# A nanobody on the strands and helix of a BolA protein

The starting design was a nanobody modelled against a bacterial BolA family transcriptional regulator. Its CDR3 loop lay along the target's strands, all three CDRs met a helix, and framework residues covered the tail beyond it.

Target sequence: MLNHEVKQRIESGIQGAECLVSEFSGGNDHYSVVVIADAFDGQAALKRHRMIMELFQNEMNTGEVHALTIKTFTRQQWENEKQKMAAKPF

Starting nanobody: QLQLVESGGGLVQPGGSLRLSCEASGFTSLNIVTGWYRQAPGKQRELVAFIFDDGSTNYADSVKGRFTISRDNAKNTVYLQMNSLRPEDTAIYYCAANFLGGDELKKYWGKGTPVTVSS

This is the structural model for those sequences.
């Protein structure tokens, strides 16, 4: 899949989601995603991960997606994470 | 390869101005945040300013009102405009950025550009 196709699948499949995508193998089959949605509020980490994995069930079965590394945040959690990244001097 | 290259450092009189540039090259990764840090001789490296992917900014109290961070996405470059410079601003200035790459968020550093504020 292309990065914009991964992004669109996630943003269409989860209400109000913003998705950041990086392909890291060079073969269009290994993705790292950051998914930001207030729909995750009150959801356990395992359920958040499953919500995203289910969007790619067919592509994982065919091997079109070989790996999908998932990080999930509410919008406030994402803002806090970005502040932590900037604040560290190392 | 991912590289950050600082430029624009130099010698300037108190009250003067400099503009630092941080150019990012070799990118296929998404930039999340870029920051400027400085280290004076014998001191710890400290945060000066940073700018996020959404364009929002933050500054250390010691530079508020004097320094402005900005981004030109077309050039993959982040700037630090430094006005009303003081001798205590003398330091090596480092650019650093966090990218979404591979299966982790990673921070990359430039080699630094020296700034000296002296009469």
């Amino acid at each position: 899949m292309l990065n914009h196709e991964v992004k669109q699948r996630i943003e269409s499949g989860i209400q109000g989601a913003e998705c950041l995508v990086s392909e890291f193998s060079g073969g269009n089959d290994h993705y790292s995603v950051v998914v930001i949605a207030d729909a995750f509020d009150g959801q356990a980490a395992l359920k958040r991960h499953r919500m995203i994995m289910e969007l790619f069930q067919n592509e994982m079965n065919t091997g079109e997606v070989h790996a999908l590394t998932i990080k999930t945040f509410t919008r406030q959690q994402w803002e806090n994470e970005k502040q932590k990244m900037a604040a560290k001097p190392f | 390869q991912l590289q950050l290259v600082e430029s624009g450092g130099g010698l300037v009189q108190p009250g003067g101005s400099l503009r630092l540039s941080c150019e990012a090259s070799g990118f296929t990764s998404l930039n999340i945040v870029t920051g400027w840090y400085r280290q004076a001789p014998g001191k710890q490296r400290e945060l000066v300013a940073f700018i996020f992917d959404d364009g929002s900014t933050n500054y250390a109290d010691s530079v508020k009102g004097r320094f402005t961070i900005s981004r030109d996405n077309a050039k993959n470059t982040v700037y630090l405009q430094m006005n009303s410079l003081r001798p205590e601003d003398t330091a090596i200035y480092y650019c650093a950025a966090n990218f979404l790459g591979g299966d982790e968020l990673k921070k990359y550093w430039g080699k630094g550009t020296p700034v000296t504020v002296s009469s």

Every structure and binding outcome here was predicted by computer, and none was measured. Numbering is sequential along each chain and follows no antibody scheme.

The binder's L100 rested on target strand residues L20, S22, S32 and V34. On the target helix, W78, K82 and M85 met the binder's I32, while K82 also formed salt bridges with its D53 and D54. Framework W109 lay against the target's P89 and F90.

## CDR1 and CDR2 at the helix

In the first trial, the binder bearing I32Q was predicted to underperform the starting design. Isoleucine had given CDR1 a nonpolar surface against target W78, M85 and K82. Glutamine's amide prefers water or hydrogen-bond partners and probably suited this patch poorly, though the variant could not be placed reliably.

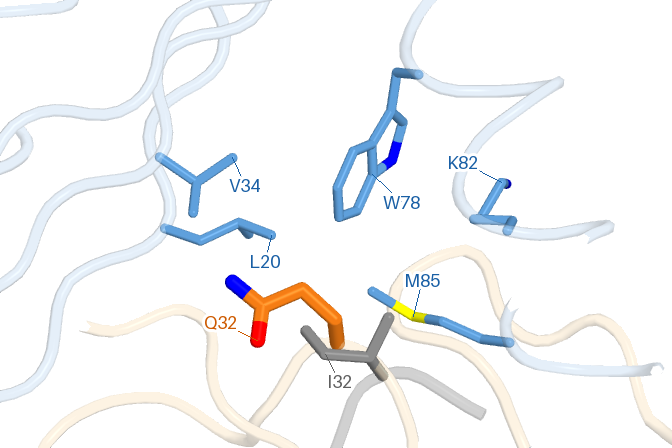
I32Q, with the old side chain gray, the new one orange and target residues, including W78, K82 and M85, blue. Throughout, dashed lines are the polar contacts of just the one model drawn; only those that persist from model to model count as bonds in the text.

The F50W+D53L+G102V variant was predicted to bind about as tightly as the start, which remained the current lead. Binder position 53 traded its salt bridge to target K82 for packing on L20 and V34. The new W50 only grazed target A86, and V102 lost glycine's backbone hydrogen bond to target S32. As the pose shifted, binder L30 gained strand contacts while I32, Y37 and R45 lost contacts elsewhere, so gains and losses may have cancelled.

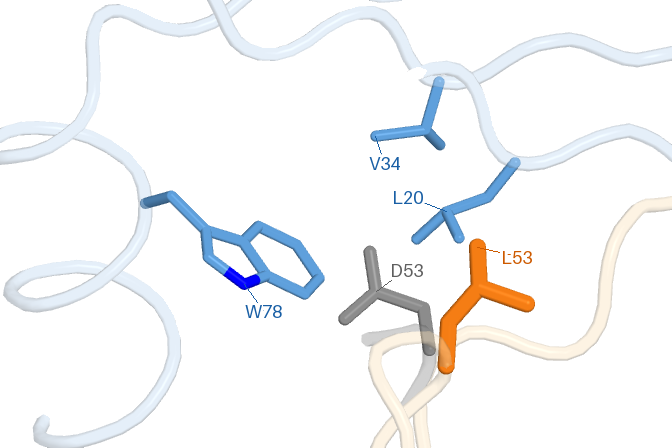
D53L near target L20, V34 and W78, with the old binder laid onto the new pose.

If tested, F52D should come out ahead of the current lead. In CDR2, phenylalanine had leaned on target K82 and Q83. Aspartate kept the K82 contact and added a salt bridge to it. That pairing apparently outweighed the nearby negative charge of target E79 and the contacts that binder R45 and G102 lost as the pose moved. The swap was carried forward.

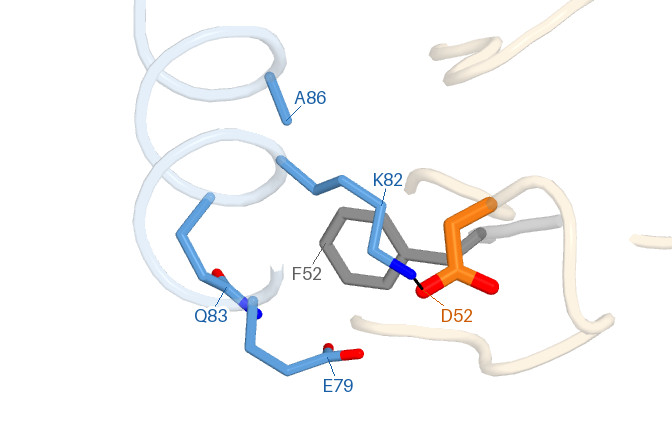
F52D beside target E79, K82, Q83 and A86.

## CDR3 along the strands

Carrying F50M+D53S+L100I, the modelled complex appeared far less stable than the current lead, and its geometry was uncertain. Binder F50 had covered target Q83 and A86, D53 had paired with K82, and L100 had spread across the strands. Losing a ring and a charge while reshaping the leucine may have loosened both regions at once.

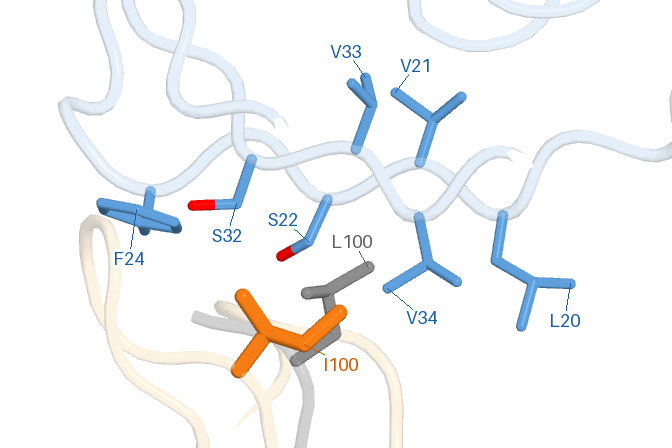
L100I, laid onto the earlier pose, among target L20, S22, S32 and V34.

The predicted consequence of G102I was greatly weakened binding. This CDR3 glycine had only brushed target F24, and the variant had no dependable pose, so contacts did not explain the loss. A branched side chain might crowd or strain the loop, although valine had been tolerated here alongside other swaps in a shifted pose.

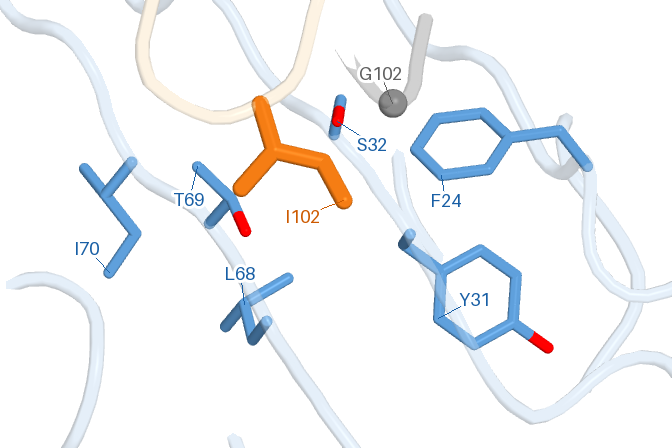
G102I, laid onto the earlier pose, near target F24, S32 and T69.

The binder bearing S29K+N98I+L100N fell far short of the current lead in the prediction and found no clear placement. Its S29 had scarcely reached target S22, whereas N98 had touched M85 and L100 had covered the strands. Putting a polar amide against target L20 and V34 was a plausible cause, but the trial did not isolate it.

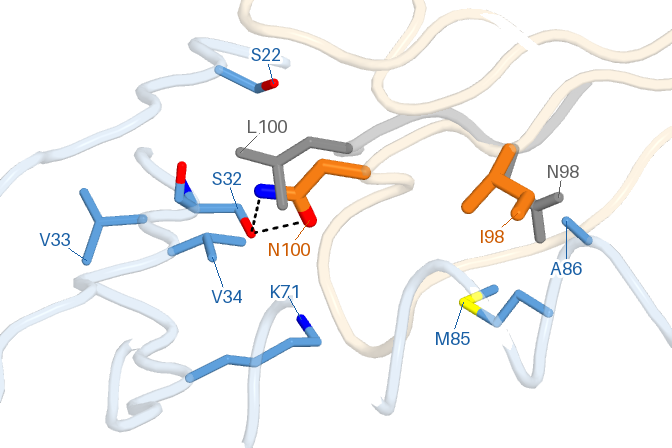
L100N and N98I with target S22, S32, V34 and M85.

## Around the helix and its charged edge

The T28K+I32V+F50A variant was computed to bind about as tightly as the current lead and was not kept. Binder V32 retained isoleucine's contacts with target W78, K82 and M85, suggesting that a smaller nonpolar group could serve. The binder's K28 made no lasting contact and A50 only skimmed target A86, while a shift in pose brought Y37 onto target P89.

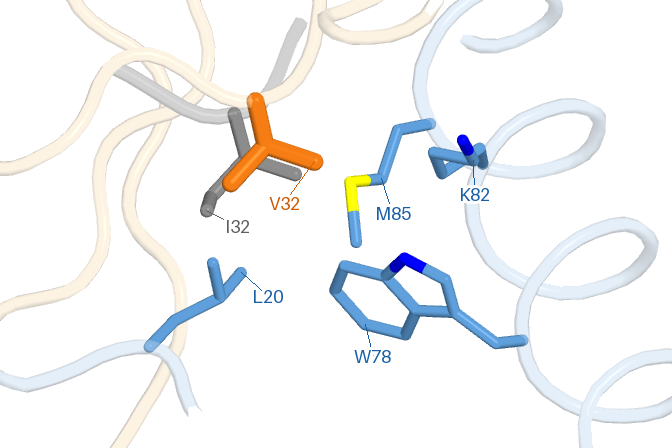
I32V against target L20, W78, K82 and M85.

Put to the test, V33L+S56R+F99R would be expected to finish ahead of the current lead. Binder S56 had made no stable contact, but the longer, positive R56 formed a salt bridge with target E79, despite lying near K82. The binder's L33 met target K82 and A86 as valine had, and position 99 stayed unengaged. The bridge was a likely contributor, though the pose also shifted, giving binder I32, Y37 and G102 new contacts. All three swaps were carried forward.

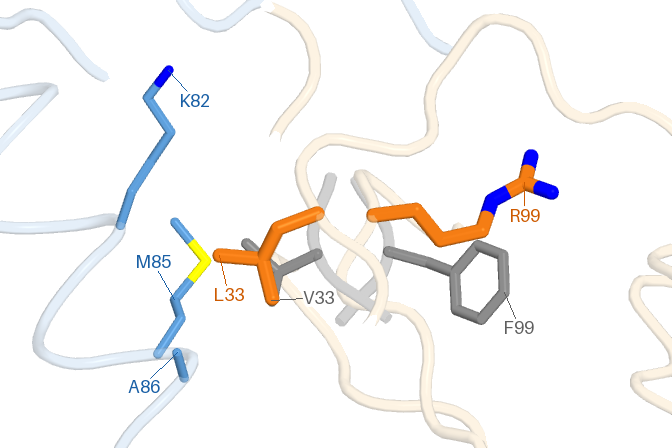
V33L and F99R, shown with target K82, M85 and A86.

With L33V+D53Y+L105I, the modelled complex appeared more stable than the current lead and replaced it. Binder D53 had paired with target K82 but sat near the like-charged E18. Tyrosine removed that repulsion, hydrogen-bonded to target E18 and W78, and packed against both and L20. A ring tipped with a hydroxyl plausibly suited this mixed surface. Binder position 105 moved from target K71 to M85, the restored V33 kept its partners, and D54 lost its bridge to target K82. No single swap could be credited.

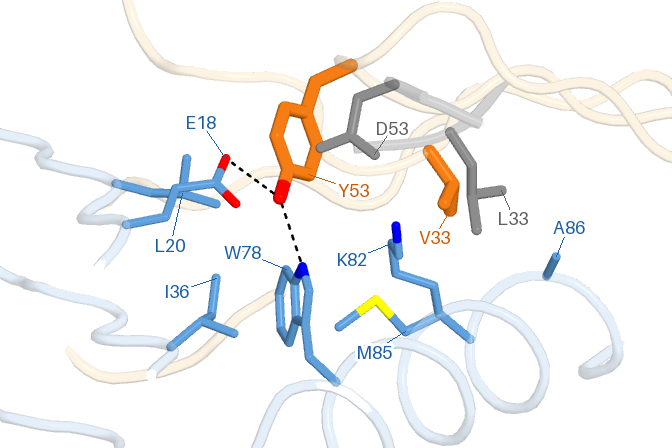
D53Y and L33V with target E18, L20, W78, K82 and A86.

The computed consequence of L30I+D52F+R99Y was much weaker binding. Binder I30 gained packing on target L20 and V21, and Y99 made no sustained contact. The binder's F52 exchanged the salt bridge for packing on target K82 and Q83. Although binder D54 regained its bridge to K82, V33 and L47 lost their helix contacts. The result agreed with the earlier preference for aspartate at 52.

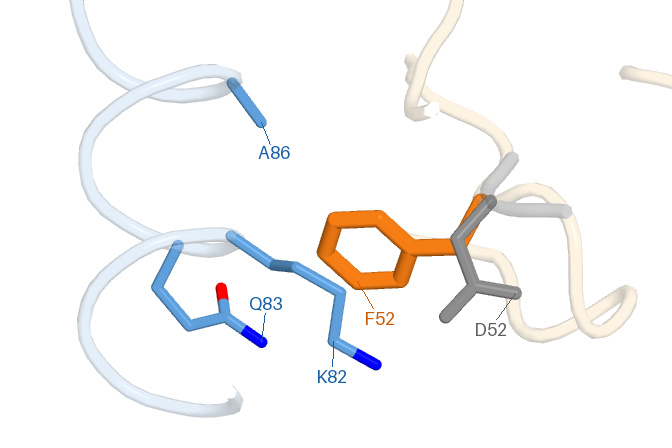
D52F beside target K82, Q83 and A86.

The binder bearing D52Y+Y53R+D103Q was predicted to underperform the current lead by a wide margin, with no trustworthy pose. It gave up the aspartate paired with target K82 and the ring lying on W78, and arginine may have been repelled by K82. Binder D103 had bonded to target K71 through its backbone, leaving that swap's role unclear.

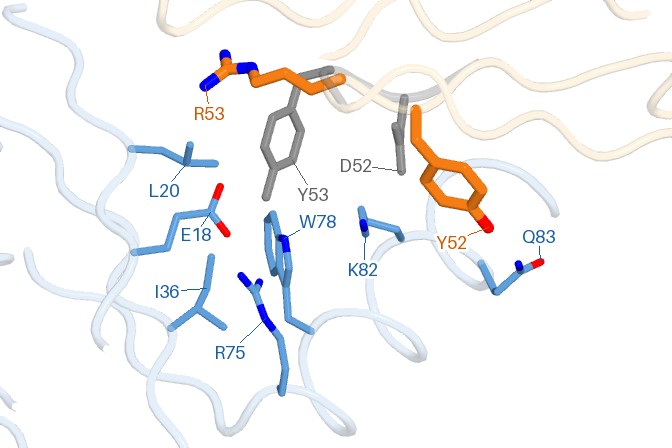
Y53R and D52Y, laid onto the earlier pose, near target E18, W78 and K82.

## The CDR3 loop and neighboring CDR1

The complex between the target and the E104P variant was predicted to hold far less tightly than the current lead. Binder E104 had barely met target K71, and no reliable new pose emerged. Proline restricts the backbone and lacks an amide hydrogen, so it may have distorted the loop where binder G102 and D103 bonded to target S32 and K71.

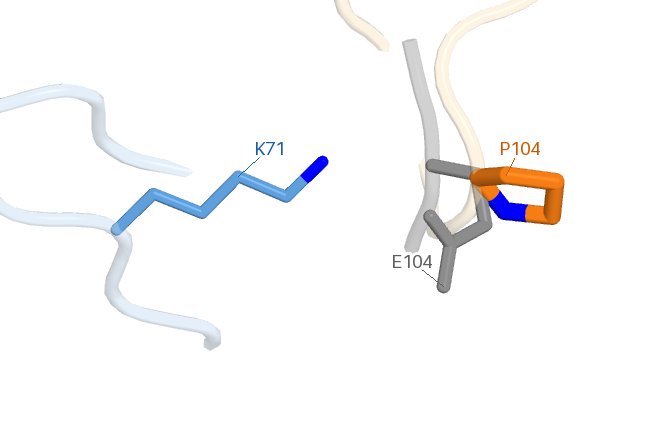
E104P near target K71.

If tested, I32Y+V33Y+G101L should come out far behind the current lead. The binder's compact I32 and V33 had fitted against the helix, and G101 had lightly touched target S22. Three larger side chains probably crowded the interface, but the pose was too uncertain to show where.

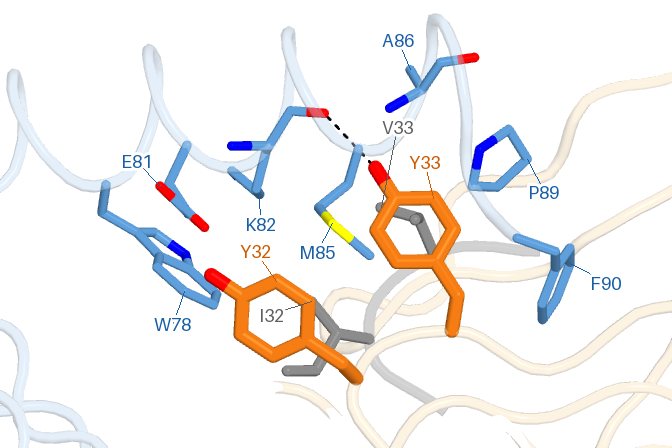
V33Y and I32Y with target W78, K82, M85 and A86.

Carrying I32Y+L100E+D103Y, the computed complex appeared far less stable than the current lead and had no well-defined arrangement. Tyrosine again replaced the binder's isoleucine at the helix, and another replaced the aspartate beside target K71. Glutamate took the place of the leucine covering target L20 and V34, where burying a charge would likely be costly. The effects could not be separated.

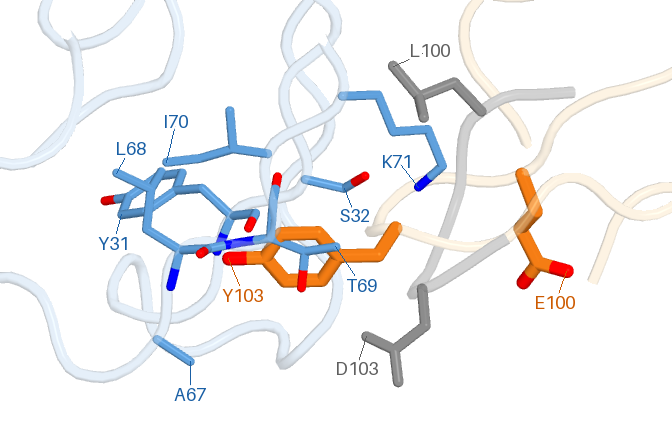
L100E and D103Y, laid onto the earlier pose, near target S32, T69 and K71.

The predicted consequence of V33I was preserved binding, and the current lead stayed. Binder I33 added target M85 to valine's contacts with K82 and A86, while its neighbor I32 lost touch with K82. The extra carbon seemed merely to redistribute the packing.

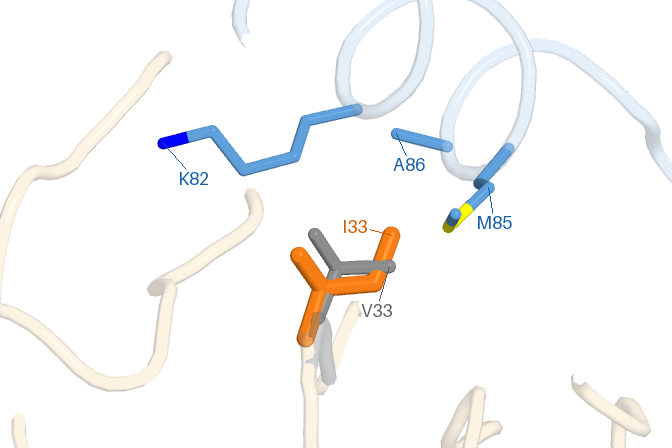
V33I against target K82, M85 and A86.

The binder bearing L100V underperformed the current lead in the prediction. Leucine had reached target L20, V21, S22 and V34 and made a backbone hydrogen bond to S22. Valine kept only the packing on S22, and a new contact between binder K107 and target K88 did not compensate. Both side chains are nonpolar, so reach and shape probably made the difference.

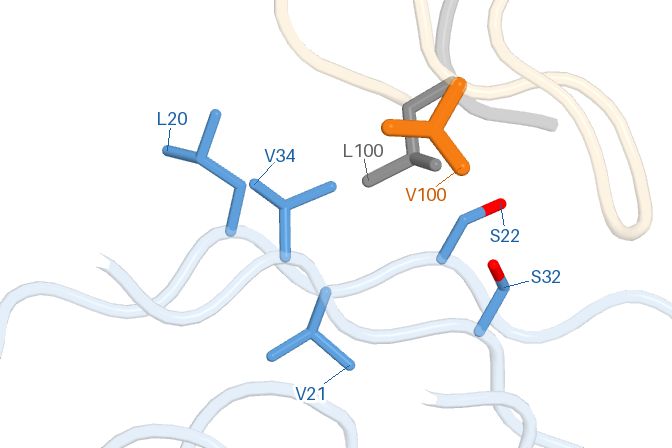
L100V among target L20, V21, S22, S32 and V34.

## The whole interface

The best design was the one produced by the L33V+D53Y+L105I trial. It differed from the start by F52D+D53Y+S56R+F99R+L105I, ranked far above it in predicted binding and had a confidently modelled interface.

Final nanobody: QLQLVESGGGLVQPGGSLRLSCEASGFTSLNIVTGWYRQAPGKQRELVAFIDYDGRTNYADSVKGRFTISRDNAKNTVYLQMNSLRPEDTAIYYCAANRLGGDEIKKYWGKGTPVTVSS

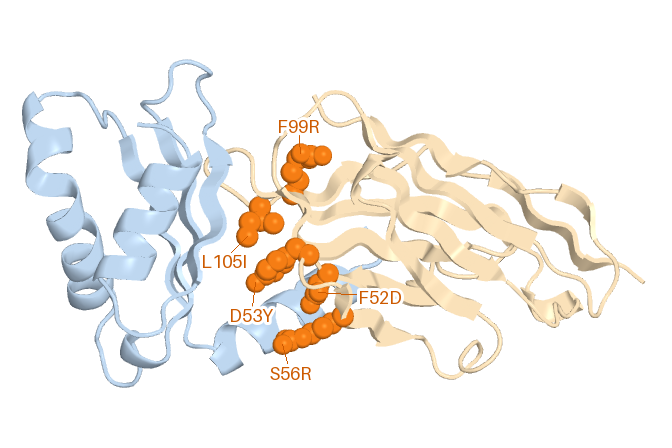
The final complex, with the target pale blue, the binder pale orange and the side chains that differ from the start as orange spheres.

The predictions favored a binder with two nonpolar anchors: leucine at 100, long enough to span the target's strands, and compact aliphatic residues at 32 and 33 against the helix. Around these, they favored aspartate at 52 for target K82 and, with support only from combined swaps, arginine at 56 for target E79, tyrosine at 53 for E18, L20 and W78, and isoleucine at 105 for M85. Backbone hydrogen bonds from binder L100, G102 and D103 tied CDR3 to the strands, while Y37, K107 and W109, never varied, held the helix end and tail.

The swaps to avoid on their own were glutamine at binder position 32, valine at 100, isoleucine at 102 and proline at 104. Less directly, the predictions also disfavored aromatic rings at 32, 33 or 52, and polar or charged residues at 100.